The starting design is an antibody Fv that lies against a largely helical surface of its target, the putative catalytic core domain of a MazG NTP pyrophosphohydrolase.

Target sequence: MNLDEKIKQHIPQDELLAQLAEECAELSQAALKLRRALTGINPTPVTAEEARKNLVEETADVYNVLGLLLDAEDNAEIYDIIRRKKARWVKRLEG

Starting design: VH: EVQLVESGGGLIQPGGSLRLSCVVSGFTYILYVDSWIRQAPGKGLEWVSVIFFLGATAYADSVKGRFTISRDSSQNTLYLQMNSLRAEDTAVYYCARETLFGTAWGQGTLVTVSS VL: DIQMTQSPSPLSASVGDRVTITCQASQDVYSFLNWYQQKPGKAPKLLIHDATSLMAGVPSRFSGSGSGTDFTFTISSLQPEDIATYYCQQTYGVKRTFGGGTKVEIK

Folding the sequences together gives this model.
């Protein structure tokens, strides 16, 4: 039994949804802190390098929870949506 | 460029086990889909298993319950654990990585299941 | 599961002929269909990505068209080095299934 299967045996779906919301809030905060470190307009006690490491960490936390919540059908659909949306975005910028 | 190298193939008796490895190197995109594909001697390409970027997996009916795909991201390595091997599993096994820009393949590793 | 029906299988043609291979999906796969060339003893080589996009370094005599369920792969003027087996693969579904292949031979 892999690590994801072990986690899901102990943590119900509604709790994973709550964890996703928490991790997304932390990721949002990390993004705003990196923006402040890069611009320097509103000083922050962390360097841009430290802020970027924190962004990467919070991104991994969101990824872990998404992997526990989403199955192969969801993954395939997400990949499709990304492919189509990126094509549309490039077209809008060029056009 | 993305490069994939398979290893772990060989001769095994029916009922035996093998683990195939696929080491991925070179530039890679964060959104990718990894697969194992096999080709029996003189036959066409058969999709075997997939692991998606968020970790979800799926299997061909012919291998479900016997084969397990996994990934070690720290080593950039894809695995196929093959248990309860049968003569019909004899094939060249390829790993492949799909990205938004195309699919890269390894050179393949031969698995022969024979008494 | 999405079945891919590929035809013809096999195919014989003369050097210089226009060669057409078709692939039909059992359900809509949008444009998420790849075309591969495989020569004996070698790994498959991706020629056409997402139905129509020619991979870098692939000769312009190769092309792909179609969307939805019906796809066509064309070699505008067959060359001796094009002797190979060609496969389609859909990459829309969870199971990334292949067509049965088309072995192209020179008459």
């Amino acid at each position: 039994m892999n690590l994801d299967e072990k986690i899901k045996q102990h943590i119900p779906q509604d709790e994973l949804l709550a964890q996703l919301a928490e991790e997304c809030a932390e990721l949002s905060q990390a993004a705003l802190k990196l923006r402040r470190a890069l611009t320097g307009i509103n000083p922050t006690p962390v360097t841009a390098e430290e802020a970027r490491k924190n962004l990467v960490e919070e991104t991994a936390d969101v990824y872990n929870v998404l992997g526990l919540l989403l199955d192969a059908e969801d993954n395939a659909e997400i990949y499709d949506i990304i492919r189509r949306k990126k094509a549309r975005w490039v077209k809008r910028l060029e056009g | 460029e993305v490069q994939l190298v398979e290893s772990g193939g060989g001769l095994i008796q029916p009922g035996g086990s093998l683990r195939l490895s696929c080491v991925v190197s070179g530039f890679t995109y964060i959104l990718y889909v990894d697969s194992w594909i096999r080709q029996a001697p003189g036959k066409g390409l058969e999709w075997v298993s997939v692991i998606f970027f968020l970790g979800a997996t799926a299997y061909a009916d012919s291998v479900k319950g016997r084969f397990t795909i996994s990934r070690d991201s720290s080593q950039n390595t894809l695995y196929l654990q093959m248990n309860s091997l049968r003569a019909e599993d004899t094939a060249v096994y390829y790993c492949a990585r799909e990205t938004l820009f195309g699919t890269a393949w390894g050179q393949g590793t031969l698995v022969t299941v024979s008494s | 599961d999405i079945q891919m029906t590929q035809s013809p299988s096999p195919l014989s043609a003369s050097v210089g002929d226009r060669v057409t291979i078709t692939c039909q999906a059992s359900q809509d796969v949008y444009s998420f269909l790849n075309w591969y060339q495989q020569k004996p003893g070698k790994a498959p080589k991706l020629l056409i990505h997402d139905a129509t996009s020619l991979m870098a370094g692939v000769p312009s005599r190769f092309s792909g068209s179609g969307s939805g369920t019906d796809f066509t792969f064309t070699i505008s003027s067959l060359q001796p080095e094009d002797i190979a087996t060609y496969y389609c693969q859909q990459t829309y579904g969870v199971k990334r299934t292949f067509g049965g292949g088309t072995k192209v031979e020179i008459k």

H: and L: mark the binder's heavy and light chains, numbered sequentially rather than by an antibody scheme; unprefixed residues belong to the target. All structures and binding effects here are computed, and none has been measured.

In the second heavy loop, H:Phe52 rests on Asn75 and Ala76, H:Phe53 on Ile78 and Tyr79, and H:Leu54 on Tyr63, Leu66 and Asn75. H:Leu31, H:Val33 and H:Leu100 gather around Tyr79. From the light chain, L:Phe32 covers Asp80, Arg83 and Arg84, while L:Asp50 forms a salt bridge with Arg83.

We begin with arginine in place of H:Ile30, tyrosine in place of H:Phe52, isoleucine in place of H:Phe53 and asparagine in place of L:Tyr92. This mutant is predicted to bind worse than the start. H:Tyr52 keeps the old ring's contacts, but H:Ile53 leaves Ile78 and Tyr79, and L:Asn92 only grazes Asp80. Lost packing may outweigh a new salt bridge from H:Glu98 to Arg83.

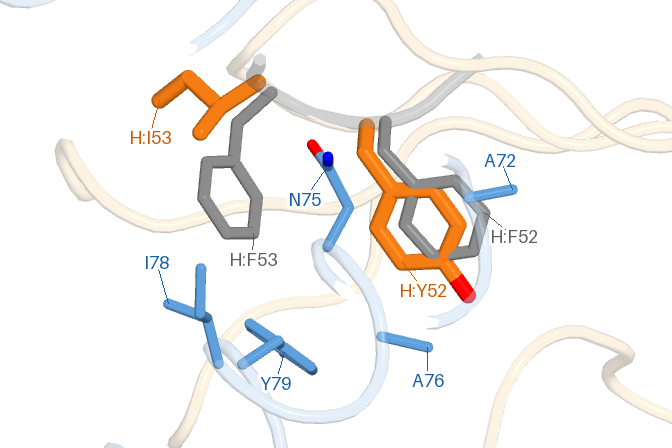
Tyrosine at H:52 and isoleucine at H:53 near Asn75, Ile78 and Tyr79, with old side chains gray, new ones orange and target residues blue. Each close-up shows one of several predicted models, with close polar atoms joined by dashes; some don't hold up in repeat predictions, and the text doesn't count them.

Again from the start, take histidine in place of H:Tyr32, leucine in place of H:Phe53, serine in place of H:Ala58 and histidine in place of L:Tyr92. The change is probably neutral for predicted binding. H:Leu53 trades Ile78 and Tyr79 for Tyr63, and L:His92 hydrogen-bonds to Asp80 instead of packing against it. These exchanges may balance, and we keep the starting design.

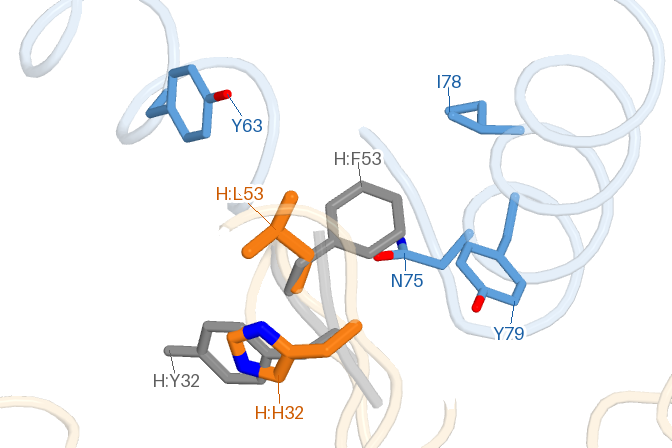
Leucine at H:53 and histidine at H:32, with Tyr63, Ile78 and Tyr79.

With glutamine in place of H:Phe53, histidine in place of both H:Leu54 and H:Gly55, and valine in place of H:Leu100, predicted affinity falls sharply. The mutant cannot be placed reliably on the target, so we can reason only from the old contacts. Two hydrophobic residues that covered Leu66, Ile78 and Tyr79 become polar, which may suit that surface poorly.

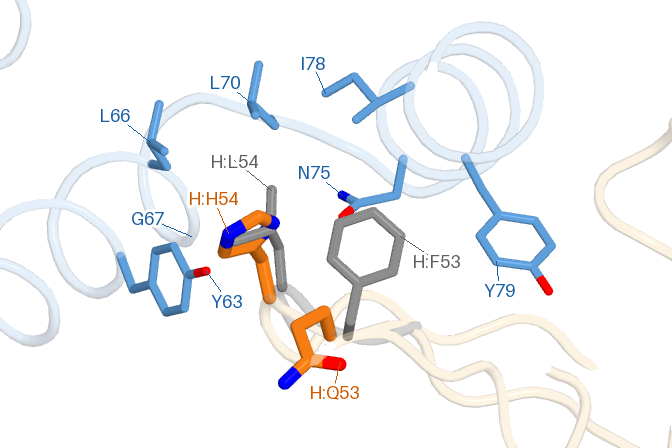
Histidine at H:54 and glutamine at H:53, with Tyr63, Leu66, Ile78 and Tyr79.

For asparagine in place of H:Leu54, methionine in place of H:Thr99 and isoleucine in place of L:Val94, the computed result is much weaker binding. No dependable pose emerges. Asparagine is a poor substitute for leucine against Tyr63 and Leu66, though the other mutations could also disturb the H:99 backbone bond to Tyr79 or the L:94 packing on Ala72 and Glu73.

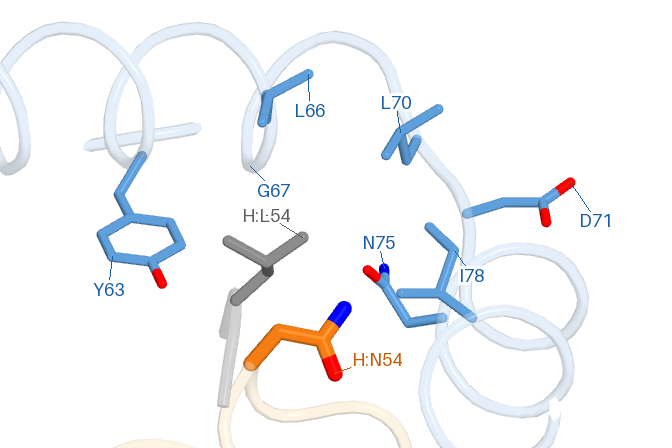
Asparagine at H:54, with Tyr63, Leu66 and Asn75.

A mutant with histidine in place of H:Tyr29, isoleucine in place of H:Val33 and arginine in place of H:Phe53 is expected to bind less strongly than the start. Its position on the target is uncertain. H:Tyr29 had hydrogen-bonded to Lys86 and the other two had packed on Tyr79; putting a charge beside Ile78 and Tyr79 is one possible cost.

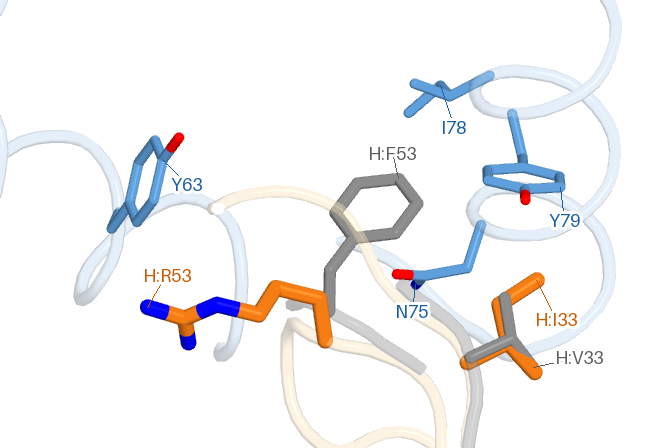
Arginine at H:53 and isoleucine at H:33, with Ile78 and Tyr79.

Putting arginine in place of H:Gly55, glycine in place of H:Ala56 and serine in place of H:Thr99 is predicted to benefit binding. Where glycine merely brushed Asn75, H:Arg55 forms a salt bridge with Asp4, hydrogen-bonds to the side chain and backbone of Asn64, and lies against Gly67. Its length and positive charge suit these polar partners. H:Gly56 loosens the packing on Asp71 and Ala72, while H:Ser99 retains the backbone bond to Tyr79. All three mutations carry forward as the best design so far.

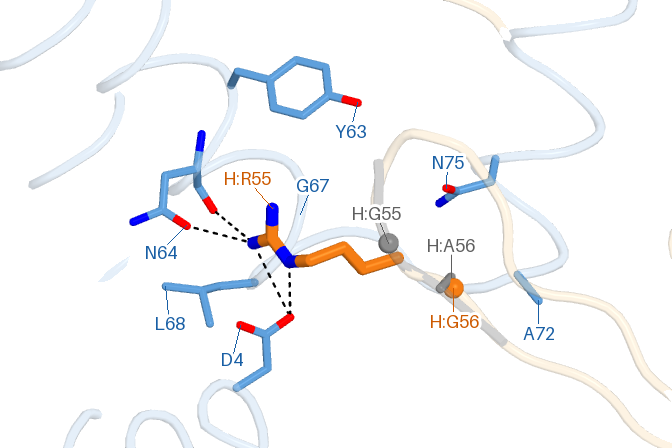
Arginine at H:55 and glycine at H:56, with Asp4, Asn64, Gly67 and Ala72.

With serine in place of H:Leu31 and tyrosine in place of H:Leu54, the binder is predicted to bind far worse than this new reference. The model gives no trustworthy arrangement. Serine may be too small to cover Ile82, and tyrosine may fit badly where leucine met Tyr63, Leu66 and Gly67.

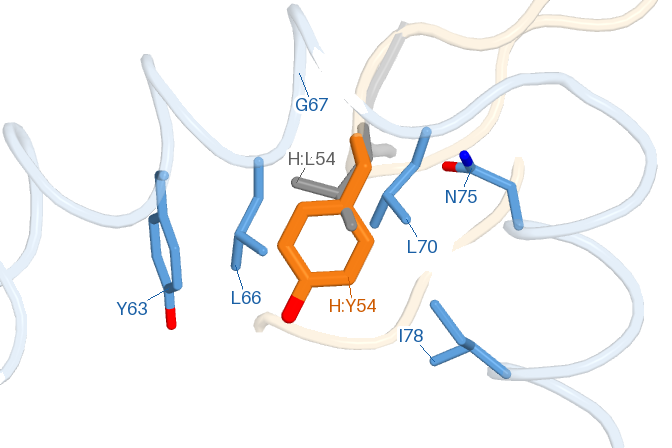
Tyrosine at H:54, with Tyr63, Leu66 and Gly67.

Next come proline in place of H:Tyr32, glycine in place of H:Arg55, serine in place of H:Gly102 and threonine in place of L:Ser31. The prediction is a worse binder. Of these positions only H:55 had steady target contacts, and glycine gives up the links to Asp4, Asn64 and Gly67. That is the likeliest cause, although proline could also alter its loop.

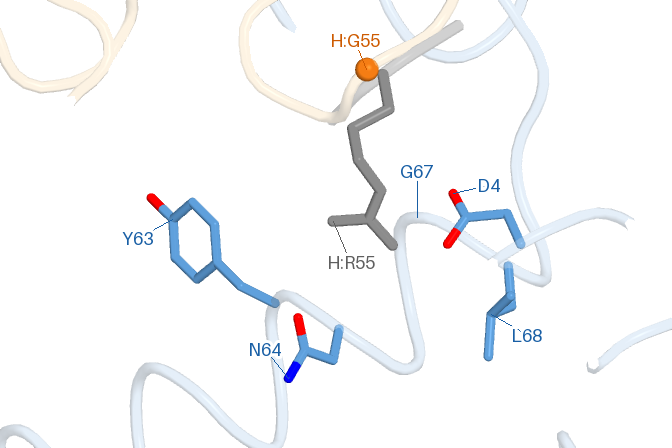
Glycine at H:55, with Asp4, Asn64 and Gly67.

With phenylalanine in place of H:Leu54, methionine in place of H:Arg55, isoleucine in place of H:Glu98 and glutamate in place of L:Thr91, modelled affinity drops steeply. The complex is too uncertain to inspect. Methionine cannot form the salt bridge with Asp4, phenylalanine adds bulk near Leu66, and the threonine that hydrogen-bonded to Arg83 is gone. Any of these could contribute.

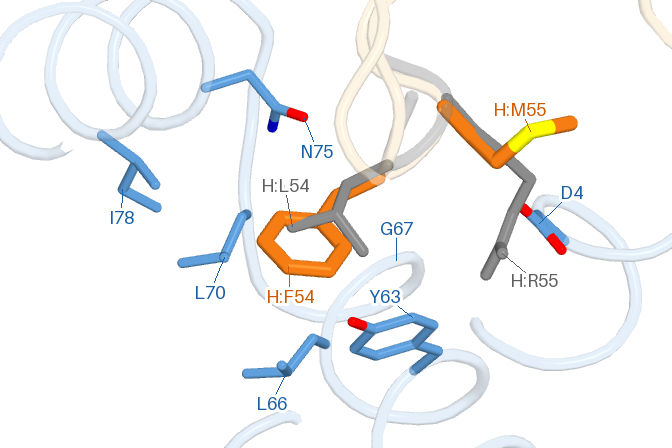
Phenylalanine at H:54 and methionine at H:55, with Asp4, Tyr63 and Leu66.

Valine in place of H:Ile30, leucine in place of H:Val33, glycine in place of H:Arg55 and phenylalanine in place of H:Leu100 give weaker computed binding. H:Leu33 still meets Tyr79, and H:Phe100 adds Ile82 to the contacts with Tyr79, Arg83 and Lys86. However, the bonds to Asp4 and Asn64 vanish, as does the H:Leu54 backbone bond to Asn75. The extra packing apparently does not repay these losses.

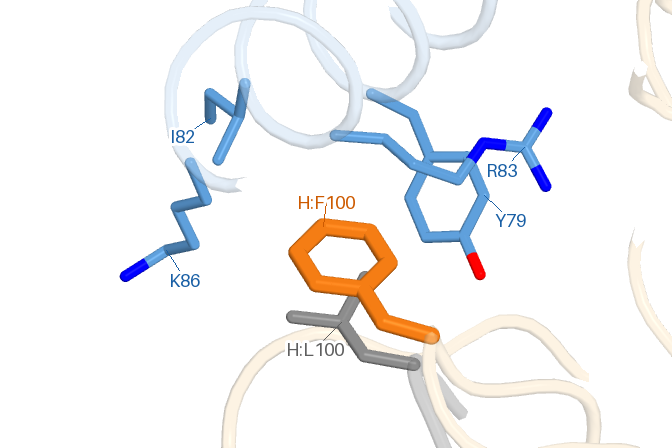
Phenylalanine at H:100, with Tyr79, Ile82, Arg83 and Lys86.

Consider valine in place of H:Phe52, tyrosine in place of L:Phe32, leucine in place of L:Tyr92 and glutamate in place of L:Gly93. This mutant is expected to bind much less strongly than the best design so far. It finds no convincing pose. Valine offers less surface to Ala72, Asn75 and Ala76, and glutamate may bring an unwelcome negative charge near Asp80.

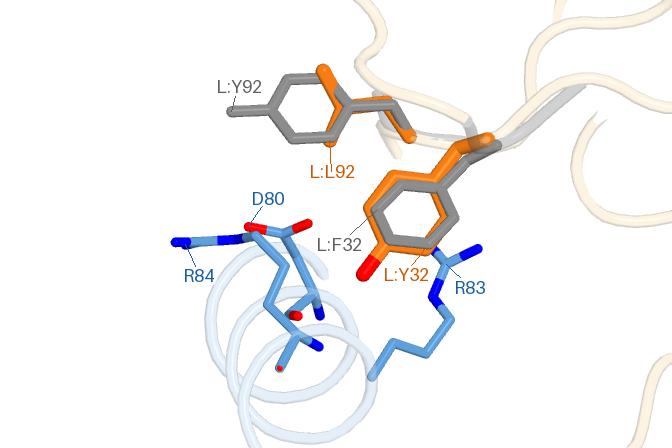
Tyrosine at L:32 and leucine at L:92, laid onto the earlier design's pose, with Asp80, Arg83 and Arg84.

The combination of phenylalanine in place of H:Val33, isoleucine in place of H:Phe53, aspartate in place of H:Glu98 and glycine in place of L:Tyr30 is predicted to be strongly detrimental. How it would sit remains unresolved. It changes two side chains that packed on Tyr79 and removes the ring lying against Arg84, so both crowding and lost contact are possible.

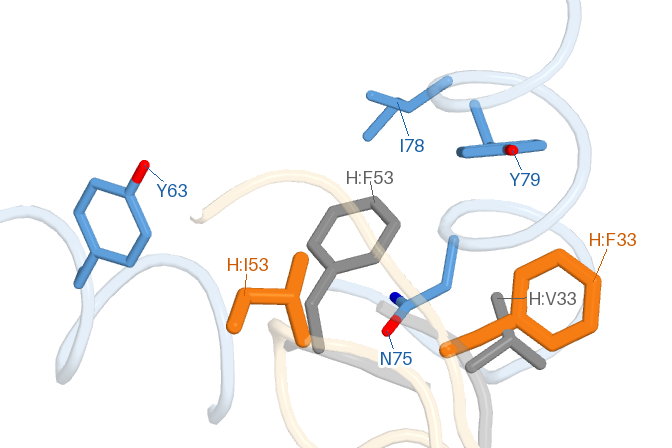
Isoleucine at H:53 and phenylalanine at H:33, with Ile78 and Tyr79.

With arginine in place of H:Ile30 and tyrosine in place of H:Arg55, the binder is predicted to bind far worse. H:Arg30 loses isoleucine's faint contact with Tyr63, and H:Tyr55 only skims Asn75, abandoning Asp4 and Asn64. This suggests that bulk at H:55 is no substitute for arginine's charge and hydrogen bonds.

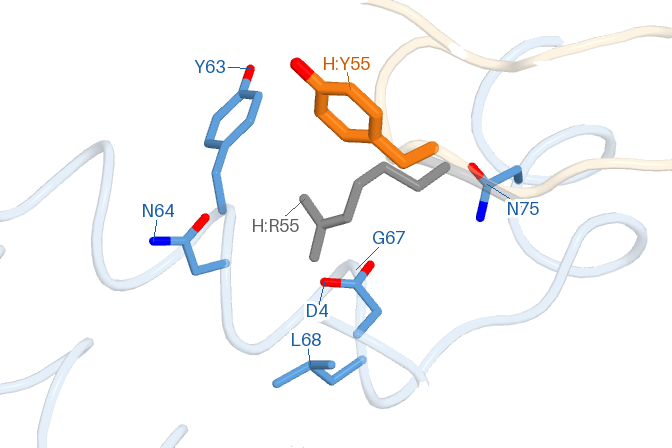
Tyrosine at H:55, with Asp4, Asn64 and Asn75.

Now take methionine in place of H:Ile30 and tryptophan in place of L:Phe32. The prediction is a better binder. The longer, flexible methionine settles against Tyr63, which isoleucine hardly reached. Tryptophan keeps the packing on Arg83 and Arg84 and hydrogen-bonds to Asp80, something a phenylalanine ring cannot do. Either may help, and both enter the best design so far.

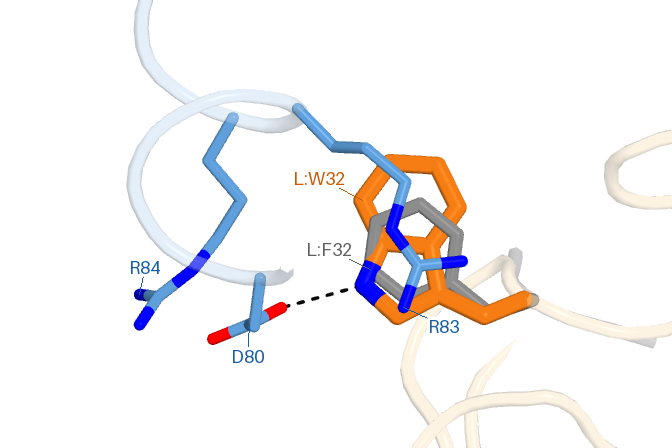
Tryptophan at L:32, with Asp80, Arg83 and Arg84.

With glycine in place of H:Tyr29, alanine in place of H:Thr103, phenylalanine in place of L:Trp32 and lysine in place of L:Tyr92, predicted affinity rises. The mutated side chains do not explain why: neither heavy position has a steady contact before or after, L:Phe32 gives up the hydrogen bond, and L:Lys92 only grazes Asp80 and Arg83.

Nearby, H:Glu98 gains a salt bridge with Arg83, the L:Gly93 backbone bonds to Asp80, and the backbone bond to Asn75 passes from H:Leu54 to H:Gly56. These may help, though the first two also appeared in the weaker mutant carrying L:Asn92. All four mutations carry forward.

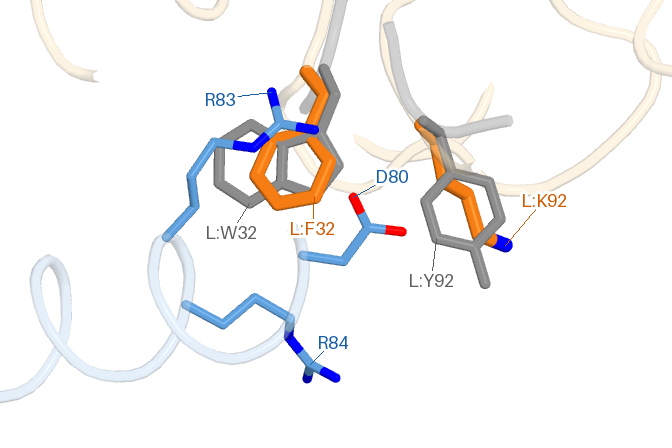
Phenylalanine at L:32 and lysine at L:92, with Asp80, Arg83 and Arg84.

For aspartate in place of H:Val33, tyrosine in place of H:Arg55, isoleucine in place of H:Gly56 and tyrosine in place of H:Leu100, computed binding is far weaker. No reliable complex is obtained. The salt bridge to Asp4 is again forfeited, a charge replaces the valine against Tyr79, and isoleucine may hinder the backbone's approach to Asn75.

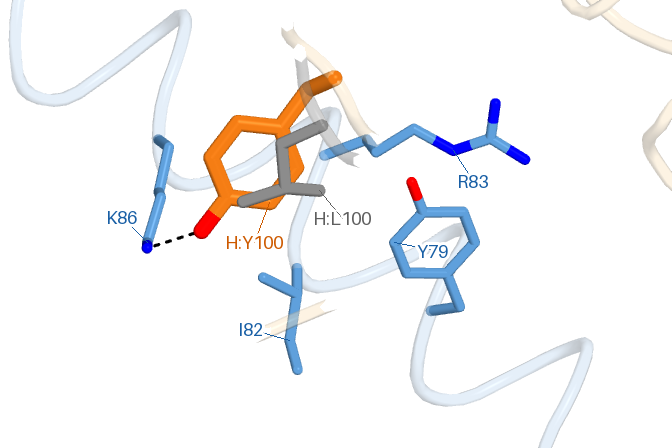
Tyrosine at H:100, with Tyr79, Arg83 and Lys86.

A mutant with isoleucine in place of H:Leu31, leucine in place of H:Arg55, serine in place of H:Leu100 and glycine in place of L:Lys92 is expected to bind much less strongly than the best design so far. Its placement is doubtful. Leucine cannot supply arginine's bonds to Asp4 and Asn64, and serine would probably cover little of Tyr79, Arg83 and Lys86.

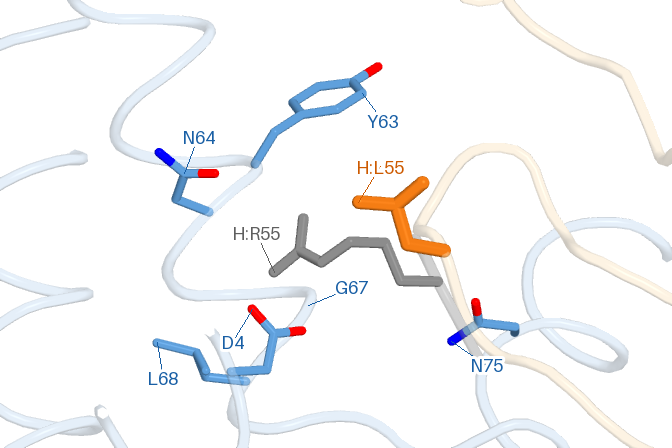
Leucine at H:55, with Asp4, Asn64 and Gly67.

The best design overall therefore carries H:Gly29, H:Met30, H:Arg55, H:Gly56, H:Ser99, H:Ala103 and L:Lys92, with L:32 back at phenylalanine. It is predicted to bind far better than the start, with moderate confidence in the modelled interface.

Final design: VH: EVQLVESGGGLIQPGGSLRLSCVVSGFTGMLYVDSWIRQAPGKGLEWVSVIFFLRGTAYADSVKGRFTISRDSSQNTLYLQMNSLRAEDTAVYYCARESLFGAAWGQGTLVTVSS VL: DIQMTQSPSPLSASVGDRVTITCQASQDVYSFLNWYQQKPGKAPKLLIHDATSLMAGVPSRFSGSGSGTDFTFTISSLQPEDIATYYCQQTKGVKRTFGGGTKVEIK

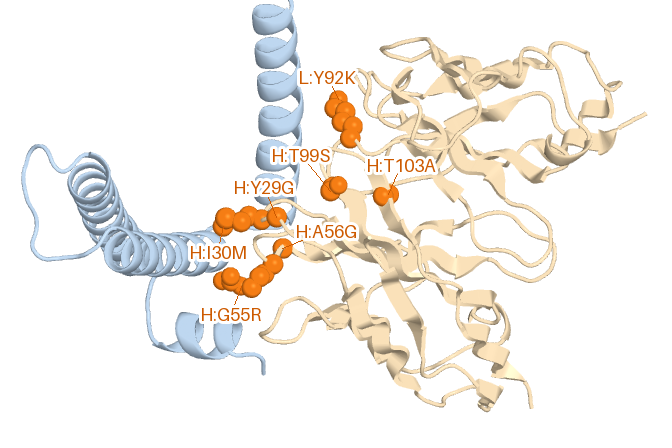
The whole final complex, target pale blue and binder pale orange, with side chains that differ from the start as orange spheres.

What does this target want? The predictions most consistently favor arginine at H:55, reaching Asp4 and Asn64; every mutant that replaces it fares worse. Beside it they favor leucine at H:54 against Tyr63, Leu66 and Gly67, methionine at H:30 on Tyr63, and glycine at H:56 with its backbone bonded to Asn75. The surface from Asn75 to Ile82 suits hydrophobic side chains: phenylalanines at H:52 and H:53, leucines at H:31 and H:100, and valine at H:33. Leucine at H:53 is tolerated in one combination.

Around Asp80, Arg83 and Arg84, the predictions favor aromatic rings at L:30 and L:32, together with H:Glu98 and L:Thr91 as polar partners for Arg83. L:92 need not be aromatic. They argue against polar or aromatic replacements at H:54, polar or charged side chains facing Ile78 and Tyr79, and shrinking H:100. Because every mutant changes several residues, each preference is an inference from combinations.